The target was the ribosomal silencing factor RsfS from a Chlorobiota bacterium.

Target sequence: MLVQTERKRDAAHSKAYALYCARAVEDKKAEDILIFDLTDVEGAPATYFVLCSCLSEVQVDAVSAGMERAGKDAGQGLPKSEGWDAKQWVILDYFDVVVHVFHQDARDFYRLEKLWSEADFYTIQESKAAKMNKTAKTALLNDLQNNRRIPARYAEQSSGYTKDK

Starting minibinder sequence: EEEEEEEEEEEEEIFKEVKELMKKVKGAKDSSIEELKELVKELEKMIEKLKNSKTTRDIPQKPLLIRLLKILIKRMEEIIKEKEEE

Predicted complex (target, then binder):
């Protein structure tokens, strides 16, 4: 009877785990927590994404480590993960639920919300999920488009993008 | 004048290609080892296409797409390893 790695969940369990992850990162004081429901999004790599932002690289480490511990406590095993060295964007892949822990600069640069704008978005407030209505979602996406900033850390990666003057 | 529409169309085409590939990944988890290995090759090819494409080189979404594809390769390789160890 060796440890088994089961990565299947039905839709109700996937949502419950996404909410669990969102609460776990909230408990670690991550900000701008957003859940993408990708259930009906064609070509999505997971059923749910959970996004959050951190104010510092130290917080990225703490939130990511806390999320790994919460996943273990929930019996999920270790996720496949990437990004620990740079501390700008750690990805914790639980297969049907993928948690994205961003430094706020990376969150602003990558704009994952735009790439997956077909998803239904949910916010977390006081550990309760609320679906973002169409007006609020449109405002969020417009703000990302109109207030694009390229943090200095990323200016080199986008130099051909912003140098026209 | 009229060039901003062209850039959005290029982003949509690249994202559409990535979505189609990810759709294959989503549907392939119960696939044979041979099918999974072929899918890994397709994922690797898409990463190289993104790295070498002029139309995506300066778009912030390019590094994002590459990172997502790498995670999917890790998923597929782990599934293949588990199946081979049966």
């Amino acid at each position: 009877m060796l440890v088994q790695t089961e990565r299947k969940r039905d839709a109700a369990h996937s949502k419950a785990y996404a909410l669990y992850c969102a609460r776990a990162v909230e408990d670690k004081k991550a900000e701008d927590i957003l859940i993408f429901d990708l259930t009906d999004v064609e070509g999505a790599p997971a059923t749910y994404f959970v996004l959050c932002s951190c104010l510092s690289e130290v917080q990225v480490d703490a939130v990511s480590a806390g999320m790994e511990r919460a996943g273990k406590d929930a019996g999920q095993g270790l996720p496949k993960s990437e990004g620990w060295d740079a501390k700008q964007w750690v990805i914790l892949d639980y297969f049907d639920v993928v948690v994205h822990v961003f430094h706020q600069d990376a969150r602003d640069f990558y704009r994952l919300e735009k790439l997956w704008s077909e998803a239904d978005f949910y916010t977390i407030q006081e550990s309760k999920a609320a679906k973002m209505n169409k007006t609020a979602k449109t405002a969020l996406l417009n703000d990302l488009q109109n207030n694009r900033r390229i943090p200095a850390r990323y200016a080199e990666q986008s130099s051909g993008y912003t140098k026209d003057k | 004048e009229e060039e901003e529409e062209e850039e959005e169309e290029e982003e949509e085409e690249i994202f559409k290609e990535v979505k189609e590939l990810m759709k294959k990944v989503k549907g392939a988890k119960d696939s044979s080892i041979e099918e999974l290995k072929e899918l890994v090759k397709e994922l690797e090819k898409m990463i190289e296409k993104l790295k070498n494409s002029k139309t995506t080189r300066d778009i912030p979404q390019k590094p994002l797409l590459i990172r997502l594809l790498k995670i999917l390769i890790k998923r597929m390789e782990e599934i293949i390893k588990e199946k081979e160890e049966e």

All structures and binding effects described here were predicted by computation, not measured.

## Mutant 1: Glu82 to Leu

The binder with Glu82 to Leu was predicted to match the starting design. Binder position 82, in helix 3, made no lasting target contact with either side chain, which probably explains why exchanging a charge for a hydrophobic group mattered so little. The substitution was not kept.

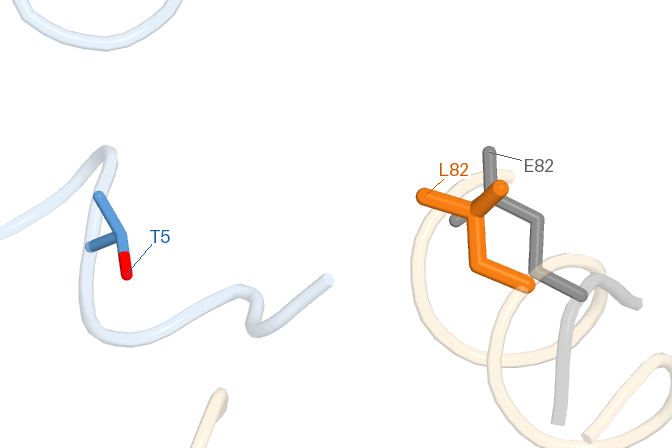
Binder Glu82 to Leu, with the old side chain in gray, the new one in orange and target Thr5 in blue. Each close-up shows one of several predicted models, with close polar atoms joined by dashes; only those that persist from model to model count as bonds in the text.

## Mutant 2: Phe15 to Trp, Lys19 to Gly

In this binder, Phe15 to Trp with Lys19 to Gly reduced predicted binding. In helix 1, Phe15 had rested against target Leu115 and Trp116, and Lys19 had formed a salt bridge with target Glu118. The mutant could not be placed reliably on the target and was discarded. The larger indole may have fitted poorly, or glycine may have destabilized the helix.

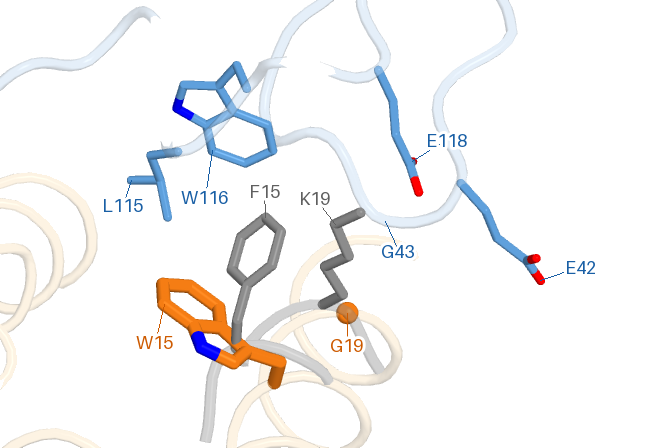
Phe15 to Trp and Lys19 to Gly, with target Glu42, Gly43, Leu115, Trp116 and Glu118.

## Mutant 3: Pro63 to Ala

If tested, Pro63 to Ala would be expected to come out level with the starting design. Proline in helix 3 had packed against target Tyr110, which alanine only grazed, and binder Leu64 lost contact with that ring. New interactions may have compensated: binder Asp58 paired with target Arg148, and binder Ile59 met target Gln157. The starting design was retained.

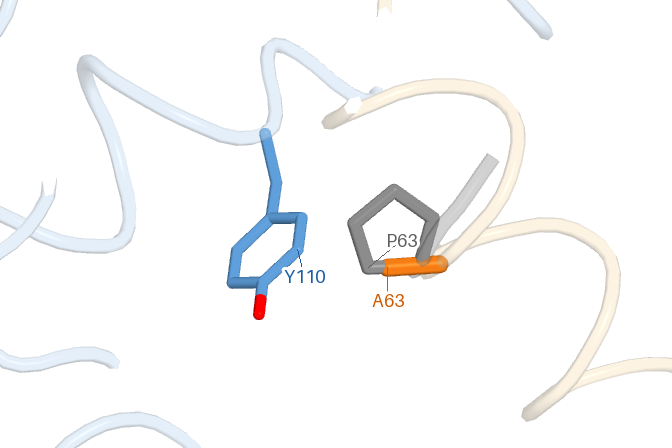
Pro63 to Ala, with target Tyr110.

## Mutant 4: Glu82 to Gln

The binder with Glu82 to Gln was computed to bind about as well as the starting design. The neutral amide, like the acid, had no stable target partner. Binder Gln61 lost its hydrogen bond to the backbone of target Tyr110 at no evident cost. The substitution was not carried forward.

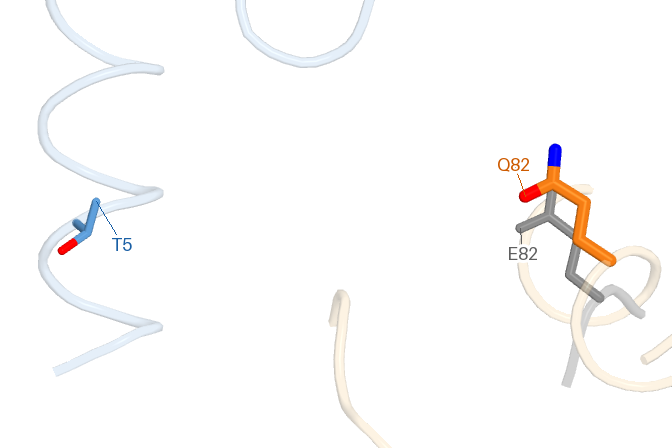
Binder Glu82 to Gln, with target Thr5.

## Mutant 5: Leu72 to Ala

Leu72 to Ala weakened modelled binding. Leucine in helix 3 had lain against Pro45 in a target loop, and the mutant had no dependable binding orientation. Shortening the side chain may have removed hydrophobic packing at the interface or between the binder's own helices. Leu72 stayed.

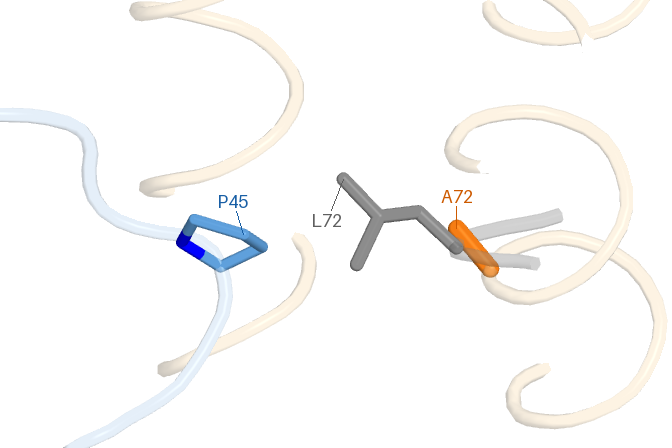
Leu72 to Ala, with target Pro45.

## Mutant 6: Leu64 to Met, Glu78 to Asp

Leu64 to Met with Glu78 to Asp was expected to finish level with the starting design. Flexible methionine reached the same hydrophobic target residues as leucine (Trp89, Tyr110, Leu112 and Leu115), and the shorter aspartate preserved the salt bridge to target Lys80. This conserved chemistry apparently sufficed, although salt bridges to target Glu82 and Glu118 disappeared elsewhere. Neither substitution was adopted.

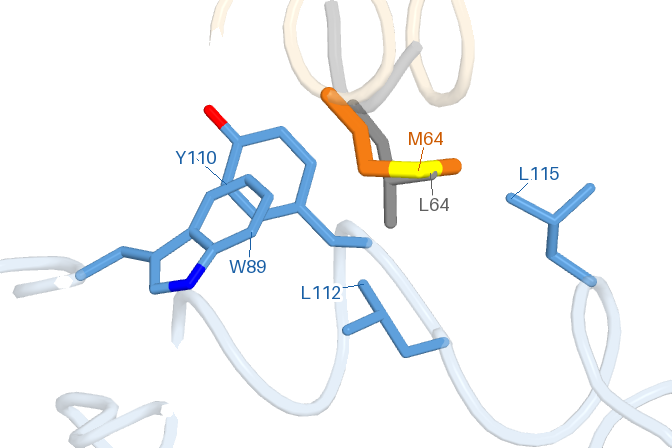
Leu64 to Met, with target Trp89, Tyr110, Leu112 and Leu115.

## Mutant 7: Asp30 to Pro

The binder with Asp30 to Pro was predicted to underperform the starting design. Asp30 had only brushed target Lys8, so its contacts hardly explained why the mutant's placement became uncertain. Proline lacks a backbone amide hydrogen and may have distorted helix 1. It was rejected.

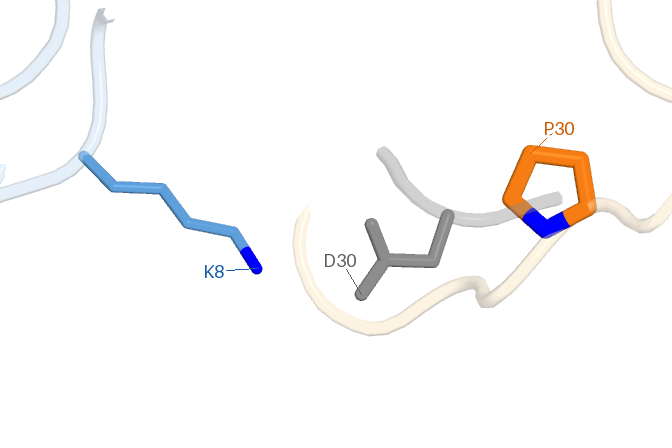
Asp30 to Pro, superimposed on the earlier design's pose, with target Lys8.

## Mutant 8: Lys26 to Gln, Leu64 to Gly

Together, Lys26 to Gln and Leu64 to Gly lowered predicted binding. Lys26 had merely skimmed target Thr39 and Ala44, whereas Leu64 had sat among target Trp89, Tyr110, Leu112 and Leu115. No convincing complex emerged, and both substitutions were dropped. Emptying that hydrophobic patch with a helix-weakening glycine seemed the likelier cause, although it was not tested alone.

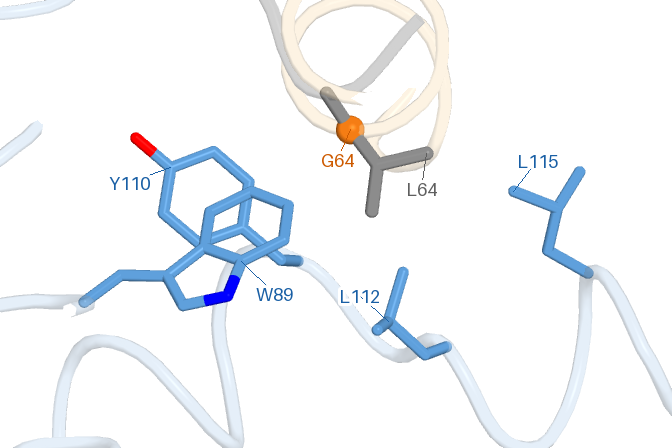
Leu64 to Gly, with target Trp89, Tyr110, Leu112 and Leu115.

## Mutant 9: Met22 to Phe, Pro60 to Gln

If tested, Met22 to Phe with Pro60 to Gln would be expected to come out far ahead of the starting design. In helix 1, Phe22 covered target Gly43, Pro45 and Trp116, as methionine had. Near the start of helix 3, Gln60 kept proline's contact with target Phe109 but not Tyr161. Binder Lys23, Lys29 and Ile71 gained contacts with target Gly43, Arg7 and Glu82, respectively, while binder Lys19 and Arg67 lost their salt bridges.

A rigid ring may suit the glycine and proline surface better than a flexible chain, and glutamine may have let helix 3 settle differently, but their contributions were not separated. This mutant became the best design so far.

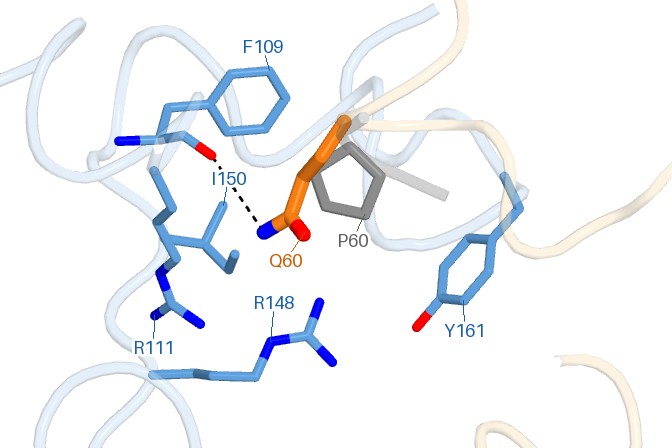
Pro60 to Gln, with target Phe109, Arg111, Arg148, Ile150 and Tyr161.

## Mutant 10: Leu72 to Ile, Arg75 to Met

The binder with Leu72 to Ile and Arg75 to Met was predicted to fall far short of the best design so far. Leu72 had touched target Pro45. Arg75 had paired with target Asp93, hydrogen bonded to the backbones of target Pro45 and Phe95, and lain against Phe95. Methionine cannot reproduce those polar interactions, which may explain the lack of a reliable complex, though isoleucine's branching could have contributed. The pair was discarded.

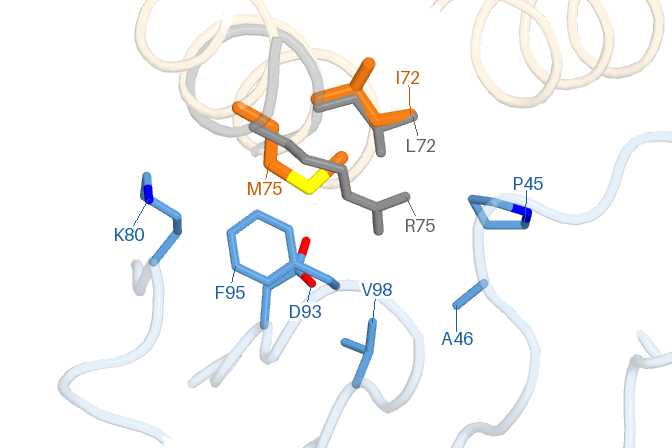
Leu72 to Ile and Arg75 to Met, with target residues including Pro45, Asp93 and Phe95.

## Mutant 11: Phe15 to Lys, Lys19 to Ile

In this binder, Phe15 to Lys with Lys19 to Ile reduced computed binding. Phe15 had packed against target Leu115, whereas lysine found no consistent partner. Binder position 19 made only glancing contact with target Gly43 before and after. Lost hydrophobic cover at position 15 was therefore the more plausible cause, and neither substitution was kept.

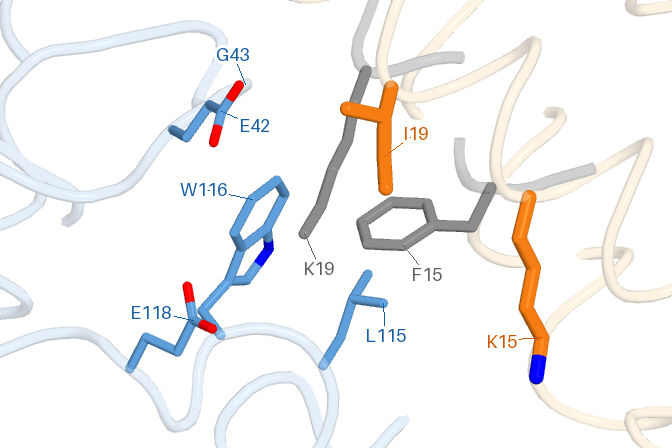
Phe15 to Lys and Lys19 to Ile, with target residues including Gly43, Leu115 and Trp116.

## Mutant 12: Lys26 to Tyr, Lys74 to Phe

Lys26 to Tyr with Lys74 to Phe was expected to finish far behind the best design so far. Lys26 had lightly touched target Thr39, Val41 and Ala44. Lys74, in helix 3, had run alongside target Lys80, paired with target Glu82 and hydrogen bonded to the backbone of target Ser81. Phenylalanine can form neither polar interaction, and tyrosine may have crowded the target loop. The mutant had no well-defined placement and was set aside.

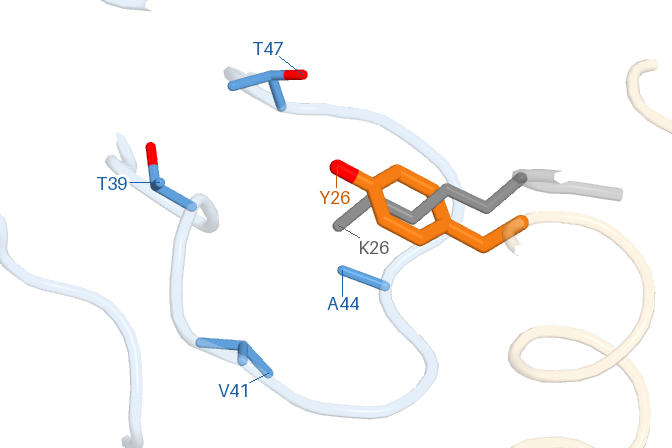
Lys26 to Tyr, with target Thr39, Val41, Ala44 and Thr47.

## Mutant 13: Leu64 to Ile

The binder with Leu64 to Ile was predicted to outbind the best design so far. Isoleucine retained leucine's contacts with target Trp89, Tyr110, Leu112 and Leu115, while binder Phe22 gained target Ala44 and binder Gln61 gained target Leu115. Because these side chains are isomers, the benefit probably came from shape, with branching nearer the backbone fitting the patch more closely. Ile64 was carried forward.

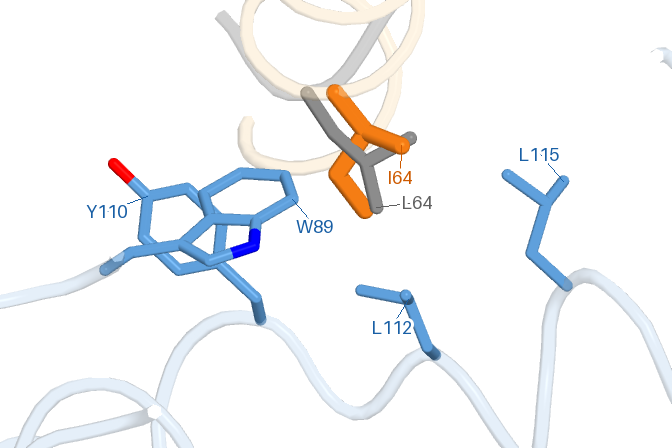
Leu64 to Ile, with target Trp89, Tyr110, Leu112 and Leu115.

## Mutant 14: Phe22 to Tyr

Phe22 to Tyr diminished predicted binding. The ring still covered target Gly43, Ala44 and Pro45 but no longer met Trp116, and a new hydrogen bond from binder Gln60 to the backbone of target Phe109 did not compensate. The added hydroxyl may have been costly to bury against this largely nonpolar surface. Phe22 was retained.

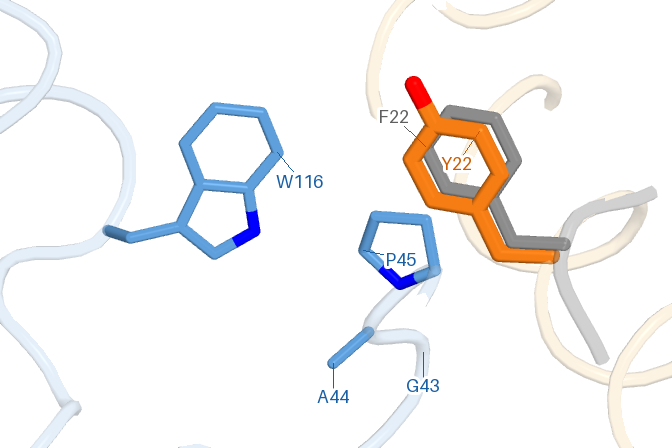
Phe22 to Tyr, with target Gly43, Ala44, Pro45 and Trp116.

## Mutant 15: Thr56 to Val, Ile71 to Tyr

In a test, Thr56 to Val with Ile71 to Tyr would be expected to trail the best design so far by a wide margin. In a binder loop, valine lost threonine's contact with target Tyr161. Ile71 had packed against target Lys80, Ser81, Glu82 and Asp93; tyrosine exchanged Lys80 and Ser81 for target Ile91 and hydrogen bonded to Asp93.

The binder also shifted, gaining contacts elsewhere but drawing its Gln61 and Ile64 away from target Leu115. The bulkier tyrosine may have displaced helix 3, although its effect was not isolated. Both substitutions were rejected.

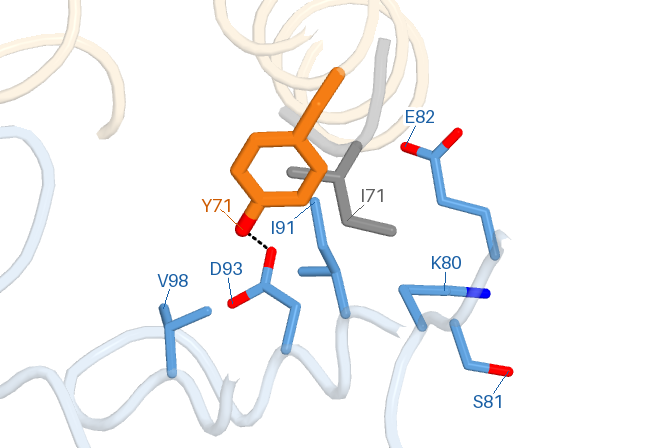
Ile71 to Tyr, with target Lys80, Ser81, Glu82, Ile91, Asp93 and Val98.

## Mutant 16: Lys26 to Arg, Pro63 to Phe

The binder with Lys26 to Arg and Pro63 to Phe was computed to bind more strongly than the best design so far. Lysine had scarcely reached target Ala44 and Ala46. Arginine packed against target Pro45 and Ala46 and hydrogen bonded to Thr47 and the Ala46 backbone. Phe63 traded proline's contact with target Tyr110 for target Phe109 and Tyr161. Elsewhere, binder Arg67 regained its salt bridge to target Glu82, and binder Leu72 left target Pro45.

Arginine's longer reach and extra hydrogen bond donors, the new aromatic packing, or both could account for the gain. The pair was carried forward.

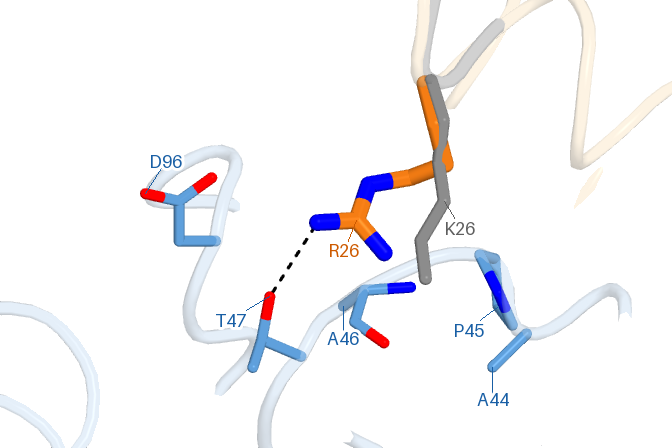
Lys26 to Arg, with target Ala44, Pro45, Ala46, Thr47 and Asp96.

## Mutant 17: Ile59 to Tyr, Leu68 to Trp

In this binder, Ile59 to Tyr with Leu68 to Trp sharply reduced predicted binding. In helix 3, position 59 moved from target Tyr161 to Gln157 and Gly160, and position 68 from target Trp116 to Pro45, Phe49, Val98 and His100. Binder Ile71 and Lys74 both lost packing against target Lys80, and Ile71 also left target Ser81. The large indole may have wedged the helix away from that strand, but tyrosine could share responsibility. Neither substitution was kept.

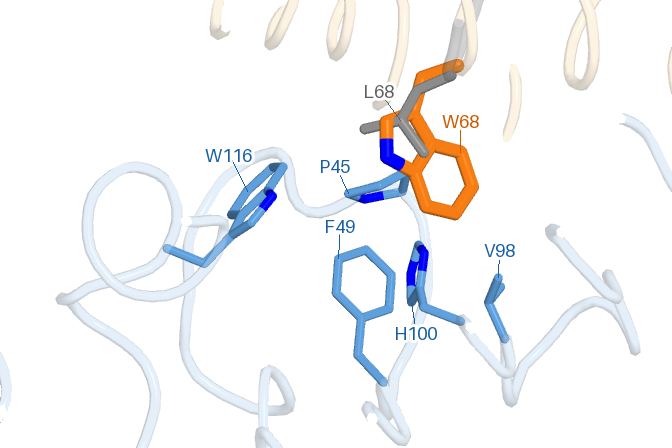
Leu68 to Trp, with target Pro45, Phe49, Val98, His100 and Trp116.

## Final design

Mutant 16 was the best design overall, combining Met22 to Phe, Lys26 to Arg, Pro60 to Gln, Pro63 to Phe and Leu64 to Ile. It was predicted to bind far better than the starting design, and its interface was modelled with confidence.

Final sequence: EEEEEEEEEEEEEIFKEVKELFKKVRGAKDSSIEELKELVKELEKMIEKLKNSKTTRDIQQKFILIRLLKILIKRMEEIIKEKEEE

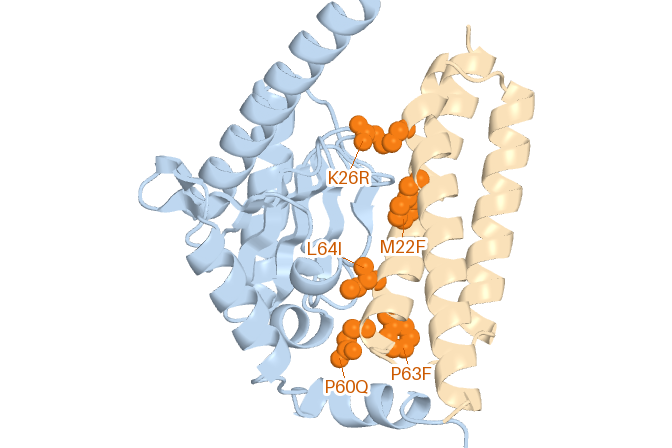
The final complex, with the target in pale blue, the binder in pale orange and side chains that differ from the start as orange spheres.

## What the predictions favored

The predictions favored hydrophobic side chains of closely matched shape. At binder position 64, facing target Trp89, Tyr110, Leu112 and Leu115, isoleucine surpassed leucine, while methionine, tried in a pair, appeared merely tolerated. Phenylalanine was preferred to tyrosine at position 22, over target Gly43 to Pro45. Binder Phe15 covered target Leu115, binder Leu68 met target Trp116, and binder Gln60 and Phe63 engaged the aromatic surface around target Phe109. Of the retained substitutions, only Ile64 was introduced alone.

The favored polar contacts came from long, charged side chains: binder Arg26 to target Ala46 and Thr47, binder Arg67 and Lys74 to target Glu82, and binder Arg75 to target Asp93 and nearby backbone. Either acidic residue at binder position 78 could pair with target Lys80.

The predictions argued against proline at binder position 30 and alanine at 72. Paired substitutions also suggested avoiding glycine within the helices, replacement of Phe15, loss of the positive charges at 74 and 75, and large aromatics at 68 and 71, where medium-sized aliphatic side chains appeared to suit the target better.